# Shaping a minibinder against a spore cortex-lytic protein

The surface that this minibinder covers on its target, a spore cortex-lytic protein from Eubacteriales, consists of several loops and a few strand residues. It offers both nonpolar side chains and exposed backbone groups. The 94-residue binder meets it with four strands, their connecting loops and a helix.

Target sequence: MPTGTLIVQTRAARGALPVVGATVTVYCPDANGVLQPCITERTDMSGSTPPIQLETPSLENASPEAVPPFATYRVDIDHPDYRPVTVLDVAMFSDIPTTLPVVMVPPRSVDEQRKKLIINSAELGPTGSGVR

Starting binder sequence: SSEDENRKRSDEEALEIAKKLAEEYIRERGFEVLSLESYKVLYKSKLFMLFEFRYKVKDKKTGIEYYADIGVVAWRKAVKGNKVYLAKFTNVNQ

In silico complex, binder last:
């Protein structure tokens, strides 16, 4: 099965500081197509995960109507000092490394600590919210 | 529709379509496109091309400039399926 490589890079302070020790969970479809946590990694001193290998479709057999050239994944990022983040529609292509940059923000209140930020991978803003 | 809609696009035609899609994507989100700084062709085949563009852009509300890195899938024959699959914005001065 072809694979692609994902590296998640977490930053805070509008991208200036790495977020060390964030827990990154990739959700993969099971046999019924239901997303389940499948890989868990932690960010290192630079705010990066080790390379994560994810299954992808073959680029040679892709079509716009039947077989997309990518698989999409959900990625959750958690750290006790920051609001949790879910990134949707992370596209993975065979043999093409993808770096997913995520800017994390501290909660403004206790209530915000429990509220997840949900962002599409095509909307990664510099301040931790989606662009719009 | 015409046979031109089903004709296989050259690399240059796919590039121009991908640039147009990326720039429309940027403008729809409230940014002004200032310049295309660079691009890469990450993959190409008979079926599609995969691009990564770097634009310099300006937030219309604040005037703050950013780099916008935009990933695009551009199909050589299809009318549908062209897509921005990644967009990240970073400060030019950080």
């Amino acid at each position: 099965m072809p694979t692609g490589t994902l590296i998640v890079q977490t930053r805070a302070a509008r991208g200036a500081l790495p977020v060390v020790g964030a827990t990154v969970t990739v959700y993969c479809p099971d046999a019924n197509g239901v997303l389940q946590p499948c890989i868990t990694e932690r960010t290192d001193m630079s705010g990066s995960t080790p390379p994560i290998q994810l299954e992808t479709p073959s680029l040679e057999n892709a079509s716009p109507e039947a077989v997309p050239p990518f698989a999409t994944y959900r990625v959750d990022i958690d750290h006790p000092d920051y609001r949790p983040v879910t990134v949707l529609d992370v596209a993975m292509f065979s043999d093409i490394p993808t770096t997913l940059p995520v800017v994390m923000v501290p909660p403004r209140s206790v209530d915000e600590q429990r509220k997840k930020l949900i962002i599409n991978s095509a909307e990664l803003g510099p301040t931790g919210s989606g662009v719009r | 529709s015409s046979e031109d809609e089903n004709r296989k696009r050259s690399d240059e035609e796919a590039l121009e379509i991908a640039k147009k899609l990326a720039e429309e994507y940027i403008r729809e989100r409230g940014f002004e496109v200032l310049s295309l700084e660079s691009y890469k062709v990450l993959y190409k085949s008979k079926l599609f091309m995969l691009f990564e563009f770097r634009y310099k852009v300006k937030d219309k509300k604040t005037g703050i400039e950013y780099y916008a890195d935009i990933g695009v899938v551009a199909w050589r024959k299809a009318v549908k399926g062209n897509k921005v699959y990644l967009a990240k914005f970073t400060n030019v001065n950080q």

All structures here, and all verdicts on whether a mutation helps, harms or preserves binding, come from computation rather than measurement. Each candidate is made from, and compared with, the incumbent, the best design so far. Residues belong to the binder unless marked as the target's.

## Tyr25→Phe

Tyr25, on the helix, rests against target Ala122 and hydrogen-bonds to its backbone. Substituting phenylalanine is predicted to leave binding about the same, so the starting design remains the incumbent. The ring still meets target Ala122, which suggests that the bond lost with the hydroxyl contributes little.

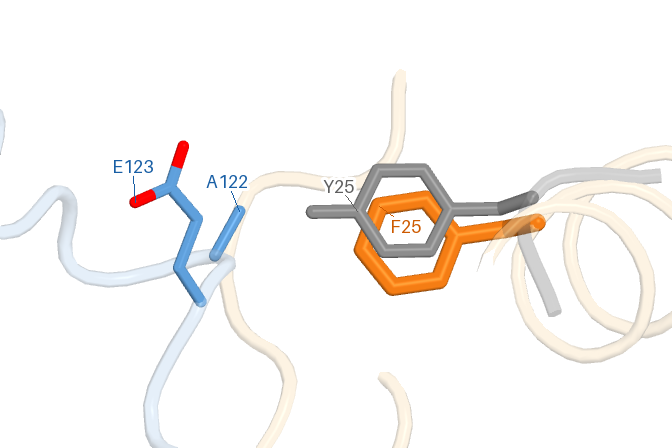
Tyr25→Phe, with the old side chain in gray, the new one in orange, and target Ala122 and Glu123 in blue. Here and below, any dashes link polar atoms that lie close in one sampled model; only those that persist from model to model count as bonds in the text.

## Leu50→Ile

Leu50, in the second strand, lies against target Phe93. With isoleucine the predicted effect is neutral, and the incumbent stays. The contact survives, and Ala87 adds a backbone hydrogen bond with target Glu123. A nonpolar side chain of equal size appears to serve despite its different branching.

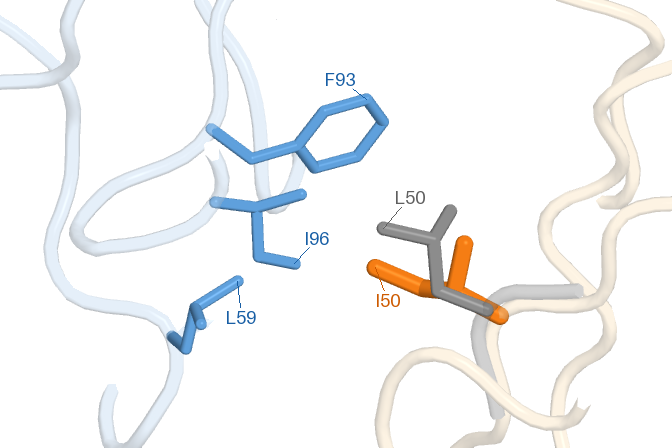
Leu50→Ile beside target Leu59, Phe93 and Ile96.

## Lys80→Ser

The loop residue Lys80 only grazes target Pro64. Serine here is predicted to weaken binding and is not kept. The candidate cannot be placed reliably on the target, a result that lysine's marginal contact does not explain.

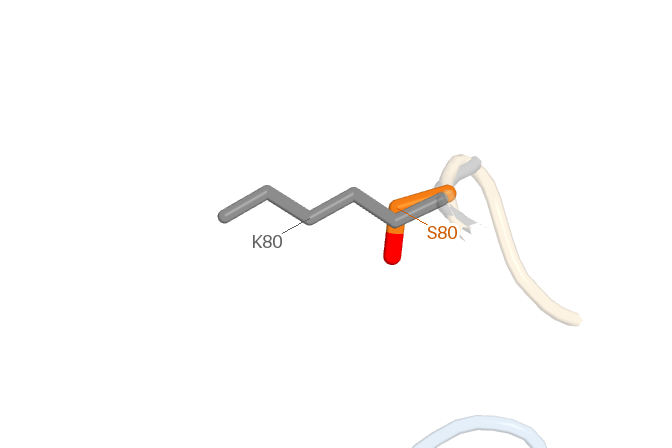
Lys80→Ser laid onto the incumbent's pose, with no target residue near enough to draw.

## Tyr43→His

In the first strand, Tyr43 touches target Leu59 and Ile96. The modelled interface holds steady with histidine, leaving the incumbent in place. His43 retains only target Leu59, while Arg29 gains a backbone hydrogen bond to target Arg132. The smaller ring seems adequate here.

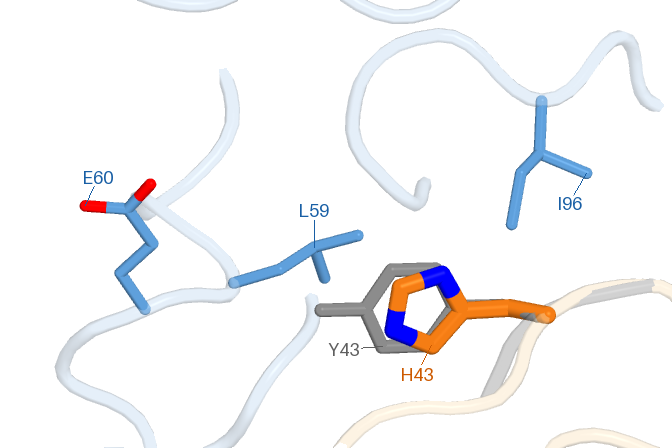
Tyr43→His with target Leu59, Glu60 and Ile96.

## Leu50→Ala

This candidate puts alanine in place of Leu50, a partner of target Phe93. The predicted effect is negative, and leucine stays. No dependable bound arrangement emerges. Since isoleucine is tolerated, the likely cause is lost nonpolar bulk: a lone methyl group covers little of an aromatic ring.

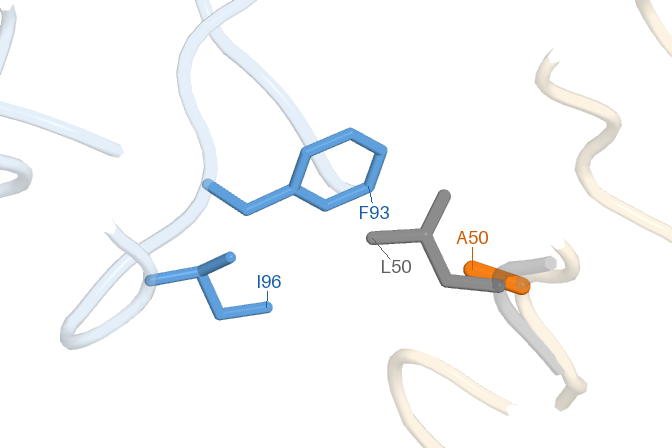
Leu50→Ala near target Phe93 and Ile96.

## Ala87→Leu/Lys88→Ile

In the fourth strand, Ala87 touches target Ala122 and pairs its backbone with those of target Ser121 and Leu124. Lys88 leans on target Pro101. Mutating both makes little predicted difference, and neither mutation is adopted.

The contacts nevertheless change considerably. Leu87 and Ile88 merely brush target Thr98 and Thr99, respectively. Phe89 loses its backbone bond to target Leu124, and Phe31 and Ala78 lose contacts, while Arg29 gains a hydrogen bond to the backbone of target Ala122. These changes do not readily explain an even result.

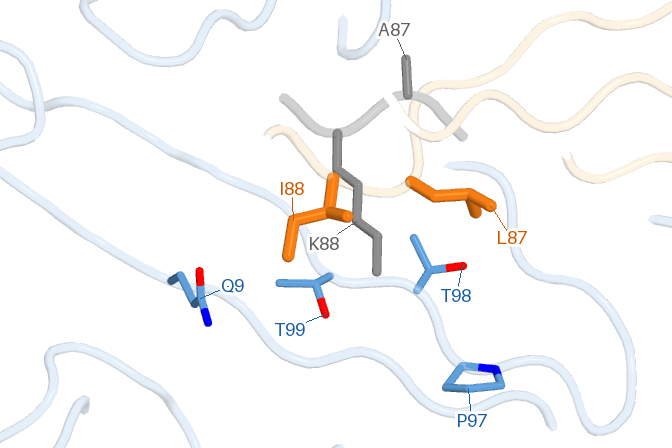
Ala87→Leu/Lys88→Ile, with the old binder laid onto the new pose, beside target Gln9, Pro97, Thr98 and Thr99.

## Leu47→Val

Leu47 sits in a loop, against target Glu60. Valine is predicted to strengthen binding, and this candidate becomes the incumbent. Val47 itself only skims target Ala62, but Phe48 now meets that residue and Val73 reaches target Pro69. Trimming a nonpolar group beside a charged residue may let the neighbouring surfaces settle together.

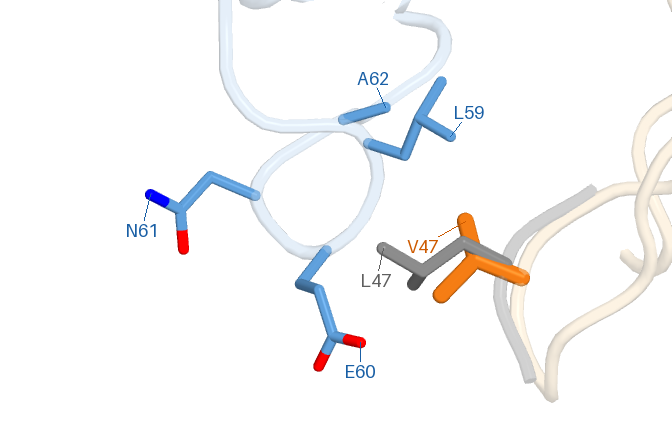
Leu47→Val alongside target Leu59, Glu60, Asn61 and Ala62.

## Tyr85→Phe

Tyr85, in the fourth strand, covers target Ala91 and Phe93 and makes a backbone hydrogen bond to target Ser121. With phenylalanine the modelled interface deteriorates, so tyrosine is retained.

The ring contacts persist, but the hydrogen bond disappears and Val73 leaves target Pro69, although Arg29 gains a salt bridge with target Glu123. Because the lost bond involves the backbone, removing the hydroxyl may act indirectly, by altering how the strand sits.

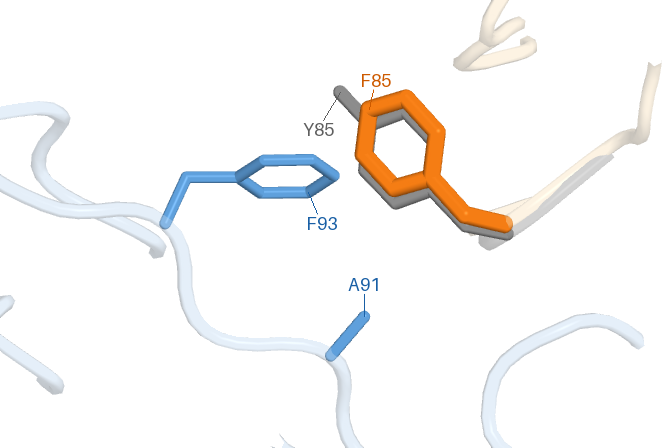
Tyr85→Phe with target Ala91 and Phe93.

## Tyr25→His

Histidine now replaces Tyr25, the helix residue that touches target Ala122 and bonds to its backbone. The predicted effect is strongly positive, and His25 joins Val47 in the incumbent.

Histidine preserves both interactions. Elsewhere, Arg29 forms a salt bridge with target Glu123, and Lys88 and Asn91 hydrogen-bond to the backbones of target Thr99 and Arg14, respectively, while Val73 parts from target Pro69. Given the neutral result with phenylalanine, the benefit plausibly comes from a smaller polar ring allowing a better fit around it.

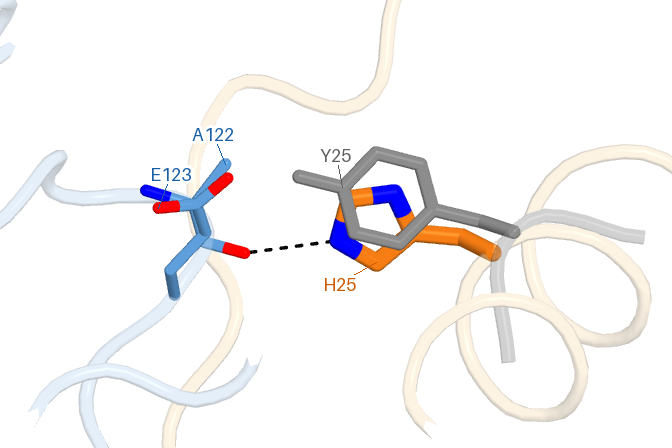
Tyr25→His next to target Ala122 and Glu123.

## Val47→Lys/Gly81→Phe

Both positions lie in loops. Val47 has glancing contact with target Ala62, Ser63 and Pro64, and Gly81 has no consistent partner. Together the mutations are predicted to improve binding, and both pass into the incumbent.

Lys47 hydrogen-bonds to the backbone at target Glu60 and Ala62, while Phe81 lies over target Pro64 and Glu65. Val73 regains target Pro69, though Phe48 loses target Ala62. An amino group suits exposed carbonyls, and an aromatic ring suits proline, so either mutation or both could be responsible.

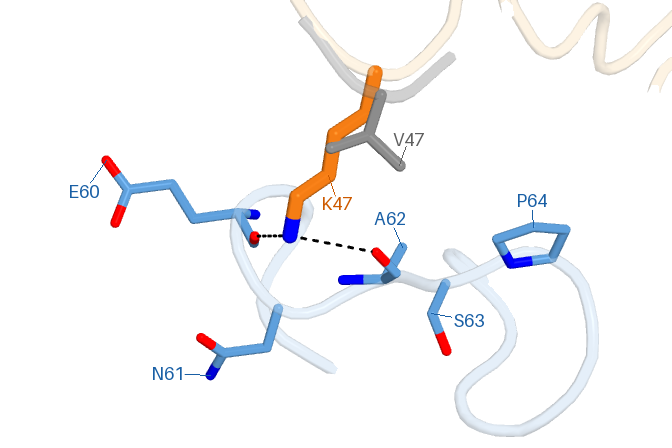
Val47→Lys with target Glu60, Asn61, Ala62, Ser63 and Pro64.

## Phe48→Met/Val84→Pro

Phe48, in the second strand, contacts target Leu59 and Pro69, while Val84, in the fourth, just reaches target Ala122. This pair is predicted to impair binding severely and is set aside.

Met48 and Pro84 keep those partners, yet the binder shifts. It loses the Arg29 salt bridge, the Lys47 bond to target Ala62 and the Phe81 contact with target Pro64. Proline may distort the strand, or flexible methionine may brace the interface less well than a ring; the two effects cannot be separated.

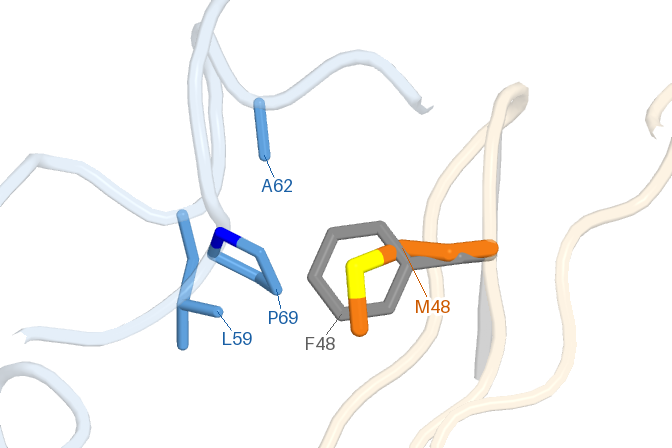
Phe48→Met among target Leu59, Ala62 and Pro69.

## Ala87→Gly

Ala87 rests on target Ala122, between its backbone bonds to target Ser121 and Leu124. The modelled interface deteriorates sharply with glycine, and alanine stays.

Both backbone bonds remain, but the contact with target Ala122 is gone. Lys88 also loses target Thr99 and Leu124, and Val73 loses target Pro69. Glycine probably leaves a gap and makes the strand more flexible, which would spread the cost to its neighbours.

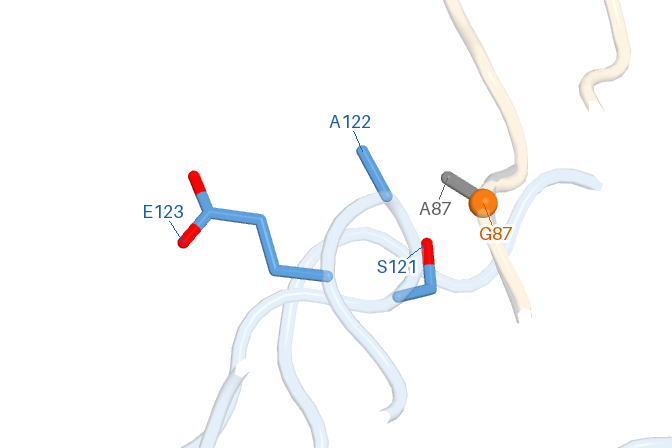
Ala87→Gly beside target Ser121, Ala122 and Glu123.

## Phe48→Ile

Here Phe48, which spans target Leu59 and Pro69, is mutated alone. Isoleucine is predicted to weaken binding, so the incumbent stands. Ile48 keeps only target Pro69, and Val73 trades that residue for target Phe70. The shorter, branched side chain apparently cannot bridge both partners as the ring does.

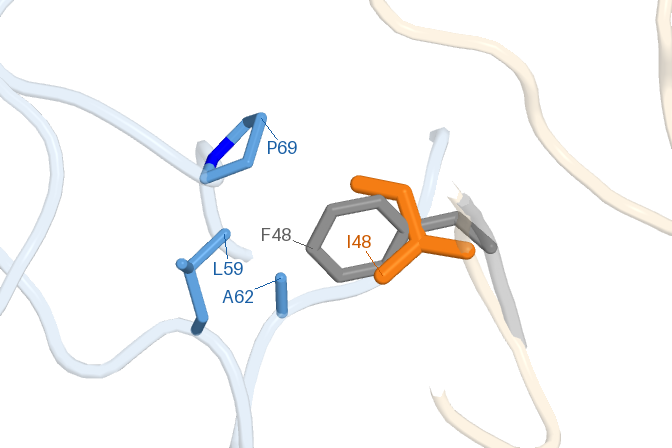
Phe48→Ile with target Leu59, Ala62 and Pro69.

## Leu42→Lys/Lys88→Leu

Leu42, in the first strand, sits against target Ile96. Lys88 touches target Pro101 and Leu124 and hydrogen-bonds to the backbone of target Thr99. The predicted effect of the exchange is strongly negative, and it is not carried forward.

Lys42 makes only faint contact with target Ile96 and Pro97. Leu88 keeps the nonpolar contacts but lacks the hydrogen bond, and Arg29 loses target Val131. Either mutation may be costly, although Lys88 was replaced without a net penalty in Ala87→Leu/Lys88→Ile.

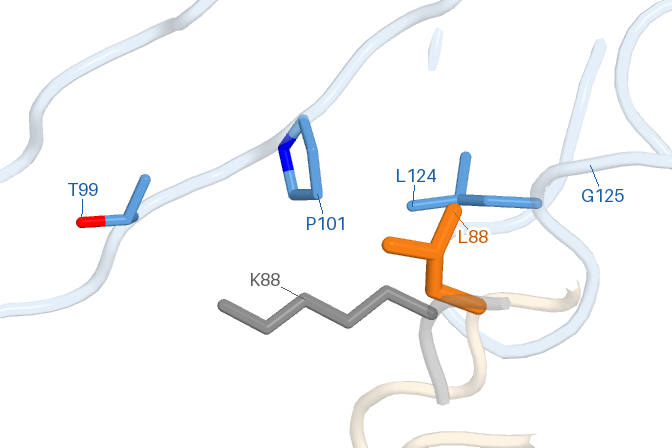
Lys88→Leu near target Thr99, Pro101, Leu124 and Gly125.

## Trp75→Tyr/Lys83→Ala

Trp75, in the third strand, spreads across target Ala62, Ser63, Pro64 and Pro69. Lys83, in the fourth, lies along target Phe70. Mutating both is predicted to weaken binding greatly, and the incumbent is unchanged. The candidate has no trustworthy placement on the target. Both side chains shrink, so lost surface coverage is a reasonable explanation, but neither can be singled out.

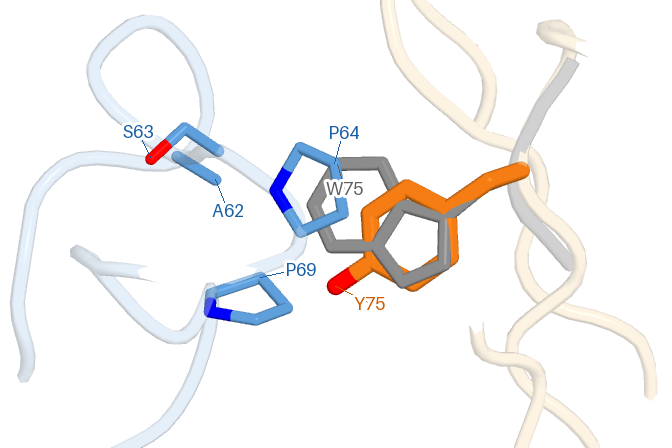
Trp75→Tyr laid onto the incumbent's pose, with target Ala62, Ser63, Pro64 and Pro69.

## Lys47→Arg/Phe81→Ile

In the binder's loops, Lys47 bonds to the backbone of target Glu60 and Ala62, and Phe81 covers target Pro64 and Glu65. With arginine and isoleucine the modelled interface deteriorates markedly, so neither is kept.

Arg47 only brushes the target loop, Ile81 finds no lasting partner, and Val73 and Ala78 lose their contacts with target prolines. Charge and nonpolar character are conserved, which suggests that shape matters at one or both positions.

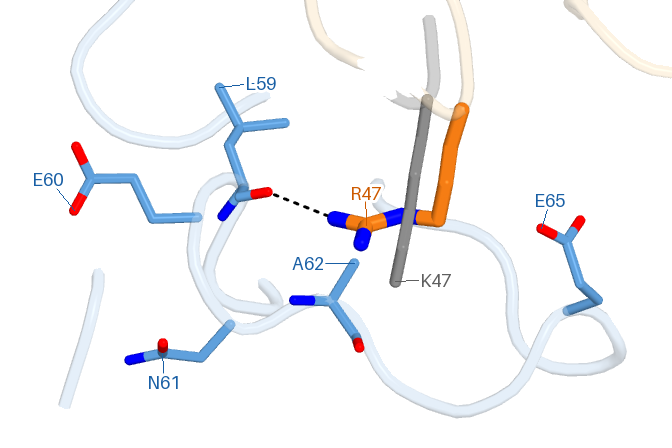
Lys47→Arg alongside target Leu59, Glu60, Asn61, Ala62 and Glu65.

## Leu50→Arg

Arginine takes the place of Leu50 against target Phe93. It is predicted to impair binding substantially, and leucine remains.

Arg50 still touches that ring and adds a salt bridge with target Asp95, while Tyr43, Lys80 and Phe81 also gain contacts. However, Val73 loses target Pro69, Lys88 its bond to target Thr99, and Phe89 its contact with target Pro126. The new salt bridge probably cannot repay the cost of fitting a long, charged group into a nonpolar site.

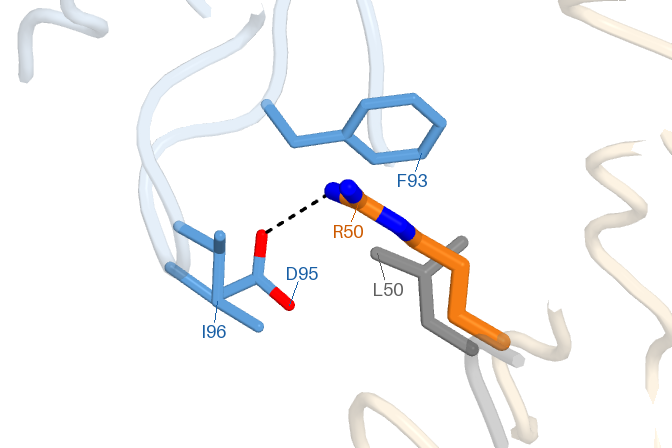
Leu50→Arg with target Phe93, Asp95 and Ile96.

## Tyr25→His/Leu47→Lys/Gly81→Phe

The best design overall carries these three mutations, with position 47 having passed through valine. Its modelled interface is a confident one, and it is predicted to bind far better than the starting design.

Final binder sequence: SSEDENRKRSDEEALEIAKKLAEEHIRERGFEVLSLESYKVLYKSKKFMLFEFRYKVKDKKTGIEYYADIGVVAWRKAVKFNKVYLAKFTNVNQ

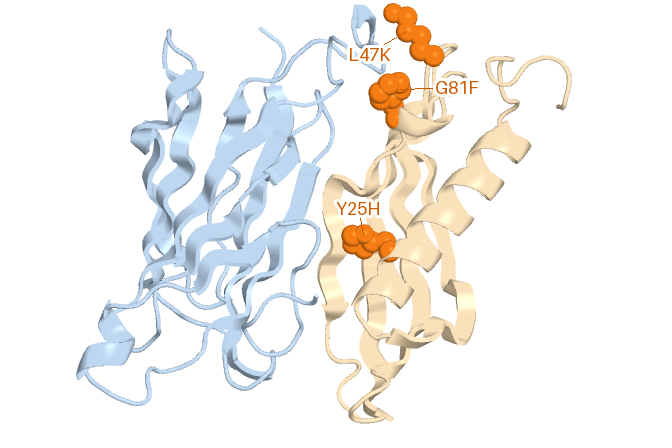
The final complex, with the target in pale blue, the binder in pale orange, and the side chains from Tyr25→His/Leu47→Lys/Gly81→Phe as orange spheres.

## What the target wants from a binder

The predictions favor a nonpolar centre. Leu50, Val73 and Tyr85 gather around target Phe93, with leucine or isoleucine suited to position 50 and tyrosine preferred over phenylalanine at 85. The ring of Phe48 bridges target Leu59 and Pro69, and Leu42 covers target Ile96.

Along the target loop from Glu60 to Phe70, they favor broad aromatic side chains at binder positions 75 and 81, together with lysines at 47 and 83, although this evidence comes from paired mutations. Along target Ser121 to Leu124, the preferred arrangement has histidine at 25, Arg29 in a salt bridge, and backbone bonds from Tyr85, Ala87 and Phe89, with Lys88 reaching across to target Thr99.

The predictions argue against alanine or arginine at 50, isoleucine at 48, serine at 80 and glycine at 87, and less certainly against proline at 84 or lysine at 42. Added salt bridges appear in both improved and impaired candidates, so a new polar contact is best judged by how well the rest of the modelled interface holds together around it.